# A helical minibinder on a *Paenibacillus* histidine kinase

The target is a sensor histidine kinase from an unclassified *Paenibacillus*, possibly a single domain of the protein. Its site is a mainly helical surface, where hydrophobic side chains lie among lysines and other polar residues. Nothing here has been assayed: structures and effects on binding all come from a model.

Target sequence: MPTPKGVYEDVFRNMNEICKKLDRHEEERKRLDQMREEWISNVSHDMKTPLASIQGYAEFINDSATDLTAQELQEYTSIIKSKSMYMKDLLDDLNLTMRLRNHQLSSNRPIINAKTPERGHFSNVSIFRVQFIHTLQ

Starting binder, 68 residues: DDEDEDEMSEELQELMEEFDELLERLDRIQENQDPDDPDFFPDLREVVKLIAQTFTAIEEEFEKQFSQ

Here is the predicted structure of the unmutated complex.
């Protein structure tokens, strides 16, 4: 392409710099999206091992509850608790990171202090949903 | 476009809250171990079963939301 001279050369140079800046912003956005997708995929994959452990120990407790020693019962329930807390902490960290990213991108407003989200009422609807899912499996 | 993918769904968040309440319920059972209580083993079996079921539902809902 022929390059215009003088004032038009400065205009074309400025437009090229704007295009480079826009390309750089698009690449940054794509990189951040890739990192998020990898993190979500890692969390999804990492849930499968503690879930299998929890299911296995829950079966032991249900099948052997009258035959388990107090020490065995305490050990198995502590493993269930430990695996469950690990995954809950991981999911809470992901949820918090997603909320902070949304806030940074879209708002100058202060976040309402939600250190403890109001504990969703433990309602009959929630229990019914879990039991309903179990019946379908 | 991408705003829906940047948040966990309300259904997933509700399941996570139920899971947390089940963990607290397990803690209470573990702290108040009384083998003479006829409800001890049934309550423990129920909570452990609900924990496994709720975590399964969380994993399924997470896959549903983020695997598109």
């Amino acid at each position: 392409m022929p390059t215009p001279k003088g004032v038009y050369e400065d205009v074309f140079r400025n437009m090229n710099e704007i295009c480079k800046k826009l390309d750089r912003h698009e690449e940054e956005r794509k990189r951040l999206d890739q990192m998020r997708e990898e993190w979500i995929s890692n969390v999804s994959h990492d849930m499968k091992t503690p879930l299998a452990s929890i299911q296995g120990y829950a079966e032991f407790i249900n099948d052997s509850a009258t035959d388990l020693t107090a020490q065995e019962l305490q050990e198995y329930t502590s493993i269930i608790k430990s695996k469950s807390m690990y995954m809950k902490d991981l999911l809470d960290d992901l949820n918090l990171t997603m909320r902070l990213r949304n806030h940074q991108l879209s708002s100058n407003r202060p976040i309402i202090n939600a250190k403890t989200p109001e504990r969703g009422h433990f309602s009959n609807v929630s229990i019914f949903r879990v039991q309903f899912i179990h019946t379908l499996q | 476009d991408d705003e829906d993918e940047d948040e966990m769904s309300e259904e997933l968040q509700e399941l996570m809250e139920e899971f947390d309440e089940l963990l607290e319920r397990l803690d209470r059972i573990q702290e108040n171990q009384d083998p003479d209580d006829p409800d001890f083993f049934p309550d423990l079996r129920e909570v452990v079963k609900l924990i496994a079921q709720t975590f399964t539902a969380i994993e399924e809902e997470f896959e549903k939301q983020f695997s598109q």

The binder's first helix follows the target from T77 to D92, while its second reaches across target I40, M47, L51 and L73. Each mutant is compared with the parent sequence, the best design up to that point.

## Along the first helix

In this binder, M16W is predicted to reduce binding sharply. The methionine rests against target L91 and D92, but the tryptophan mutant cannot be placed reliably. A large, rigid ring may not fit here.

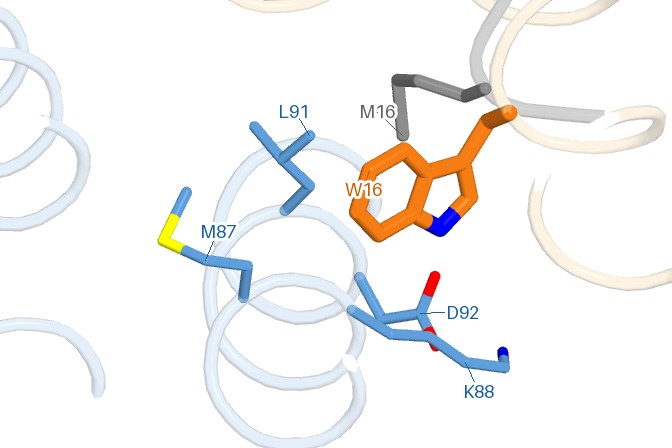
M16W near target L91 and D92, with the old side chain gray, the new one orange and target residues blue. Throughout, dashed lines are the polar contacts of just the one model drawn; the text follows the consensus of the predictions, so the two can differ.

Predicted binding, given D20E and L23V, drops. Binder E20 still touches target K88 but loses the aspartate's salt bridge. The shorter V23 keeps target S84 and gives up M85 and K88. Either loss could be responsible.

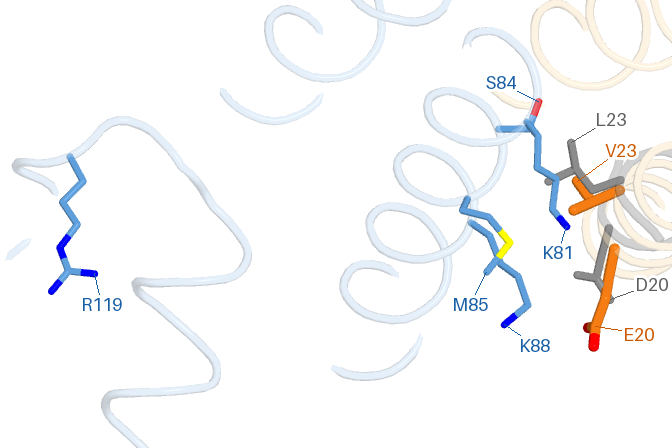
L23V and D20E beside target S84, M85 and K88.

## Along the second helix

The T56A change seems to help predicted binding, and it enters the parent sequence. The threonine's hydrogen bond to target Q55 gives way to a nonpolar contact with target L51. Threonine branches at its β-carbon and is a poorer helix former than alanine, so its removal may matter more than the lost bond.

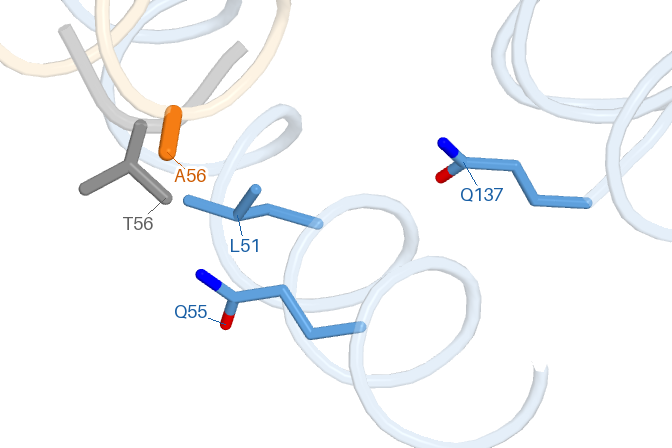
T56A beside target L51 and Q55.

F41L with E63N is probably tighter than the parent sequence, by prediction, and both edits are kept. Binder L41 retains target L73 but lets go of A70. Binder N63 trades a salt bridge with target K48 for a hydrogen bond to S44, which suits a neutral amide. Their separate contributions are unknown.

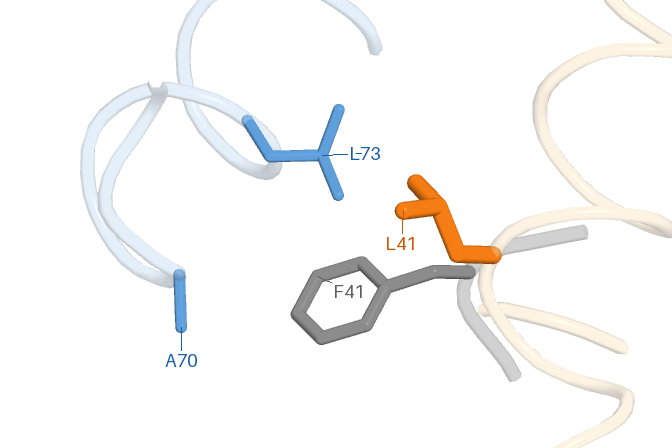
F41L beside target A70 and L73.

In this binder, A52T is expected to reduce binding greatly. Both side chains touch target Q55, but contacts change elsewhere: binder M8 leaves target L91, and binder R45 loses its backbone hydrogen bond to target N62. A branched side chain may crowd this spot and disturb the helix's seating.

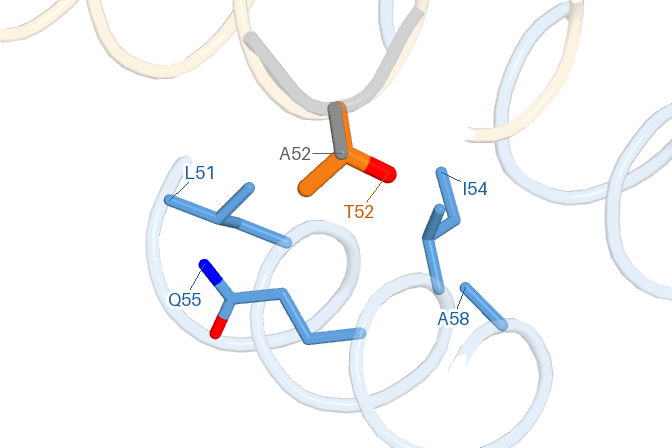
A52T near target L51, I54 and Q55, with the old binder laid onto the new pose.

## The middle of the site and its flanks

Computed binding, given L26D, drops steeply. The leucine lies against target T77 and K81, whereas the aspartate only grazes K81 and forms no salt bridge. A lysine has a long hydrocarbon stem, and this position appears to need a partner for that stem more than for the charge.

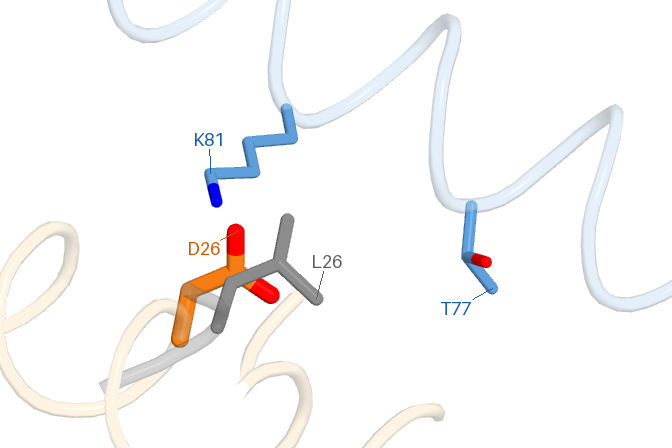
L26D beside target T77 and K81.

The M16N and F55L changes together seem to do nothing to predicted binding, and neither is kept. Binder N16 merely brushes target L91 and D92. Binder L55 holds target I54 and M87 but gives up M47, P50 and L51, while binder I58 picks up target L91. The ring's broad contact appears dispensable.

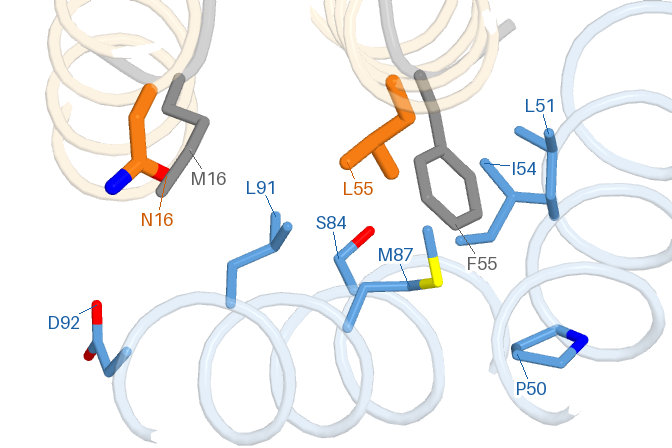
F55L and M16N with target L51, I54, M87, L91 and D92.

F55I with A56Q is probably indistinguishable from the parent sequence in modelled binding, so the parent stands. Binder I55 touches target L51, I54 and M87, losing M47 and P50. Binder Q56 exchanges contact with target L51 for a hydrogen bond to Q55, restoring a polar link without evident net gain.

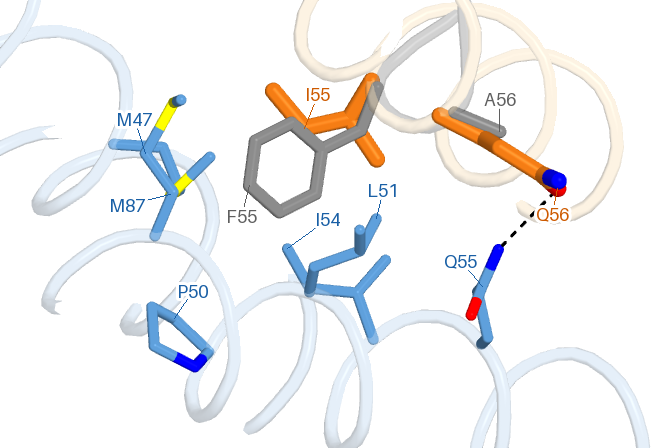
F55I and A56Q beside target L51, I54, Q55 and M87.

In this binder, R45S with E59R is predicted to reduce binding. Binder S45 loses the arginine's hydrogen bond to the backbone of target I61 and scarcely reaches N62. Binder R59 keeps target M47, leaves L51 and hydrogen-bonds to S44, but brings a positive charge close to target K48. Repulsion, the lost anchor or both may explain the decline.

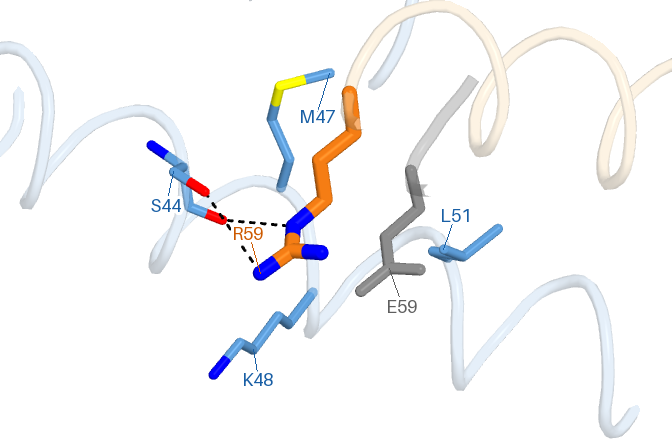
E59R among target S44, M47, K48 and L51.

Modelled binding, given A52I and F66L, falls a long way. Binder I52 adds target L51 to its Q55 contact, and binder L66 keeps target M98 but swaps I40 for R36. The whole binder shifts, pulling its M8 off target L91, L94 and N95. Crowding at position 52 would agree with A52T, although F66L may share the blame.

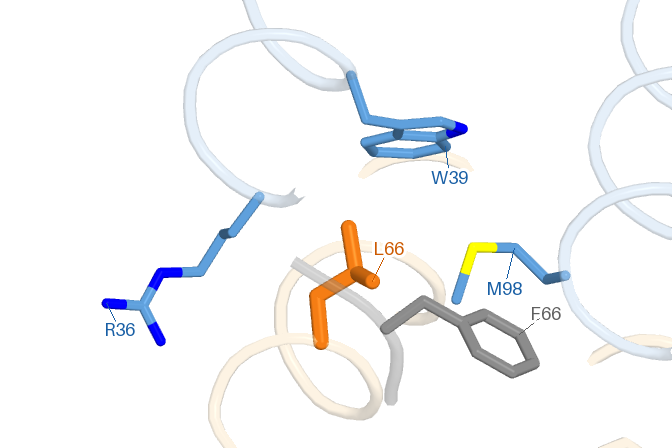
F66L near target R36, W39 and M98, with the old binder laid onto the new pose.

## The N-terminal loop and the neighbouring helix face

The M8F and F55A changes seem to help in the model, and both join the parent sequence. Binder F8 keeps the methionine's contacts with target L91, L94 and N95 and extends to M98, a largely hydrophobic patch suited to an aromatic ring. Binder A55 retains only target M87, which binder I58 now also touches. The gain could come from better coverage by the loop, a closer fit of the helix, or both.

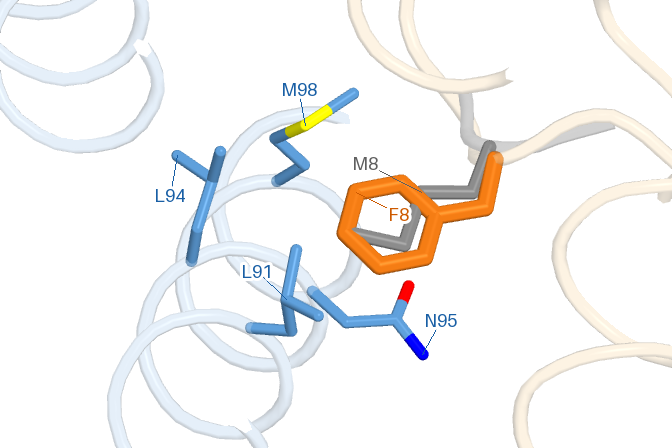
M8F against target L91, L94, N95 and M98.

E5P with E59L is predicted to bind much like the parent sequence, which stays unchanged. Binder P5 loses a backbone hydrogen bond to target R36 and only skims M98. Binder L59 still meets target M47 and L51, and replaces the salt bridge to K48 with a nonpolar contact, perhaps an even trade.

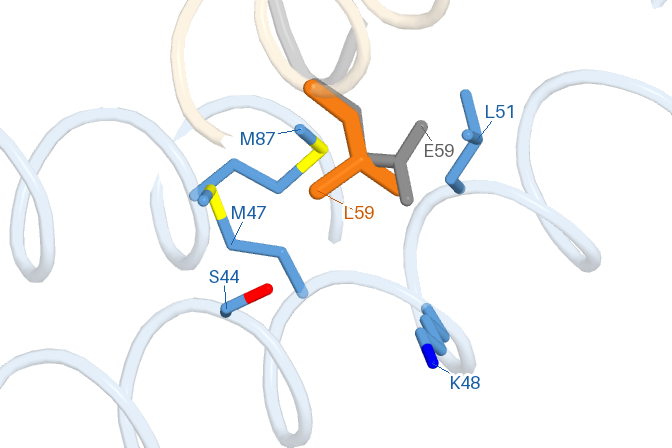
E59L beside target M47, K48 and L51.

## Around the rim

In this binder, F40Y with R45K is not expected to alter binding, and the pair is left behind. Either ring at binder position 40 hardly reaches target L73. Binder K45 loses the hydrogen bond to the backbone of target I61, but lies against I61 and N62 and keeps its own backbone bond to N62. A long lysine apparently substitutes adequately.

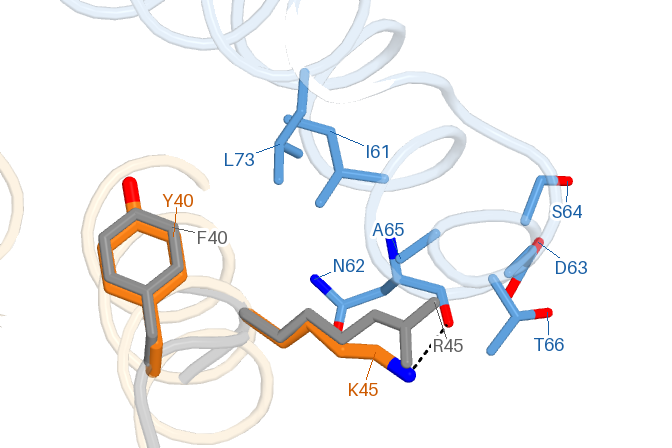
R45K and F40Y near target I61, N62 and L73.

Predicted binding, given E17A and Q68N, stays level, and the parent sequence is retained. Neither binder position has a lasting target contact before or after, which fits the absence of an effect.

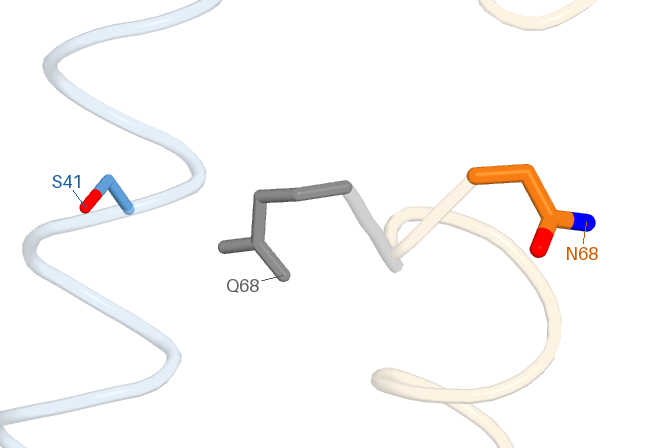
Q68N with target S41.

The M16V change seems to do nothing in the model and is not kept. The valine has only a faint contact with the methionine's partner, target L91, while binder I58 gains that residue. Position 16 appears to tolerate shrinking far better than enlargement.

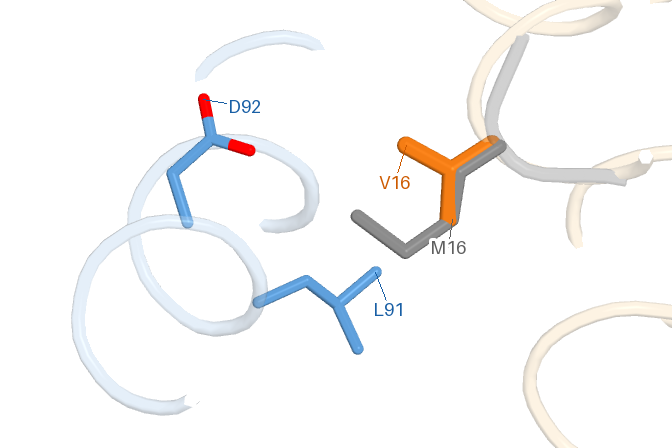
M16V near target L91 and D92.

Q30R with E59L is probably no different from the parent sequence in computed binding, and is not adopted. The glutamine hydrogen-bonds to target Q74. The arginine adds bonds to that residue's backbone and to target T77, and lies along T77 and S78. Binder L59 keeps target M47 and L51 without the K48 salt bridge, and binder L26 loses target K81. Gains and losses may cancel.

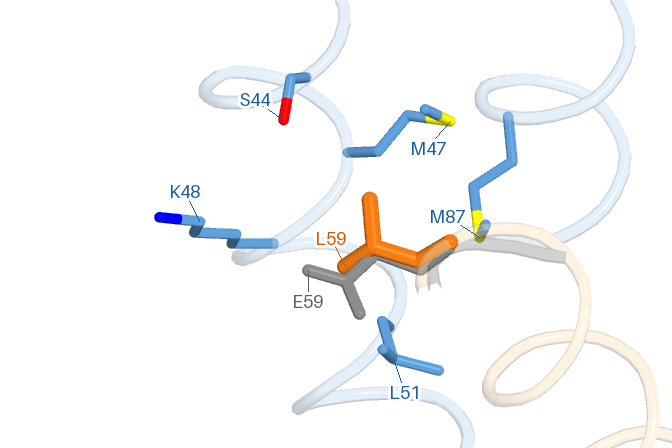
E59L with target S44, M47, K48 and L51.

## The whole interface

The best design carries M8F, F41L, F55A, T56A and E63N. It is predicted to bind far better than the start, and its interface is modelled with confidence.

Final sequence: DDEDEDEFSEELQELMEEFDELLERLDRIQENQDPDDPDFLPDLREVVKLIAQTAAAIEEEFNKQFSQ

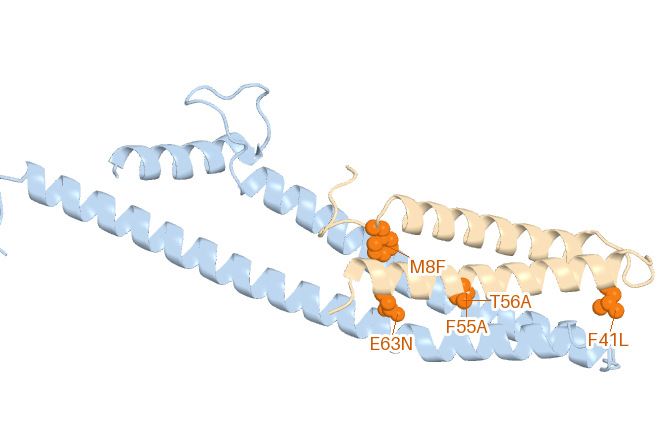
The final complex, with the target pale blue, the binder pale orange and side chains that differ from the start as orange spheres.

The predictions favor hydrophobic coverage at both ends of the site. At one end, binder F8 covers target L91, L94, N95 and M98, alongside binder F62 and F66, which both meet target I40. At the other, binder L41 and L44 meet target L73, and binder L26 provides a nonpolar partner for target T77 and K81. F62 and L44 are never varied, so their roles rest on contacts alone.

Between these patches, the favored design has alanine at binder positions 52, 55 and 56. The preference looks strongest at 52, since larger residues are tolerated at the other two. Around the edges, it pairs binder D20 and D27 with target K88 and K81, binder N63 with target S44, and a long basic residue at binder position 45 with target I61 and N62. Binder position 59 appears to accept glutamate or leucine.

The models argue against tryptophan at binder position 16, aspartate at 26, β-branching at 52 and threonine at 56. Less certainly, because these edits come in pairs, they discourage shortening binder L23, R45 or F66, lengthening binder D20, and placing a positive charge beside target K48.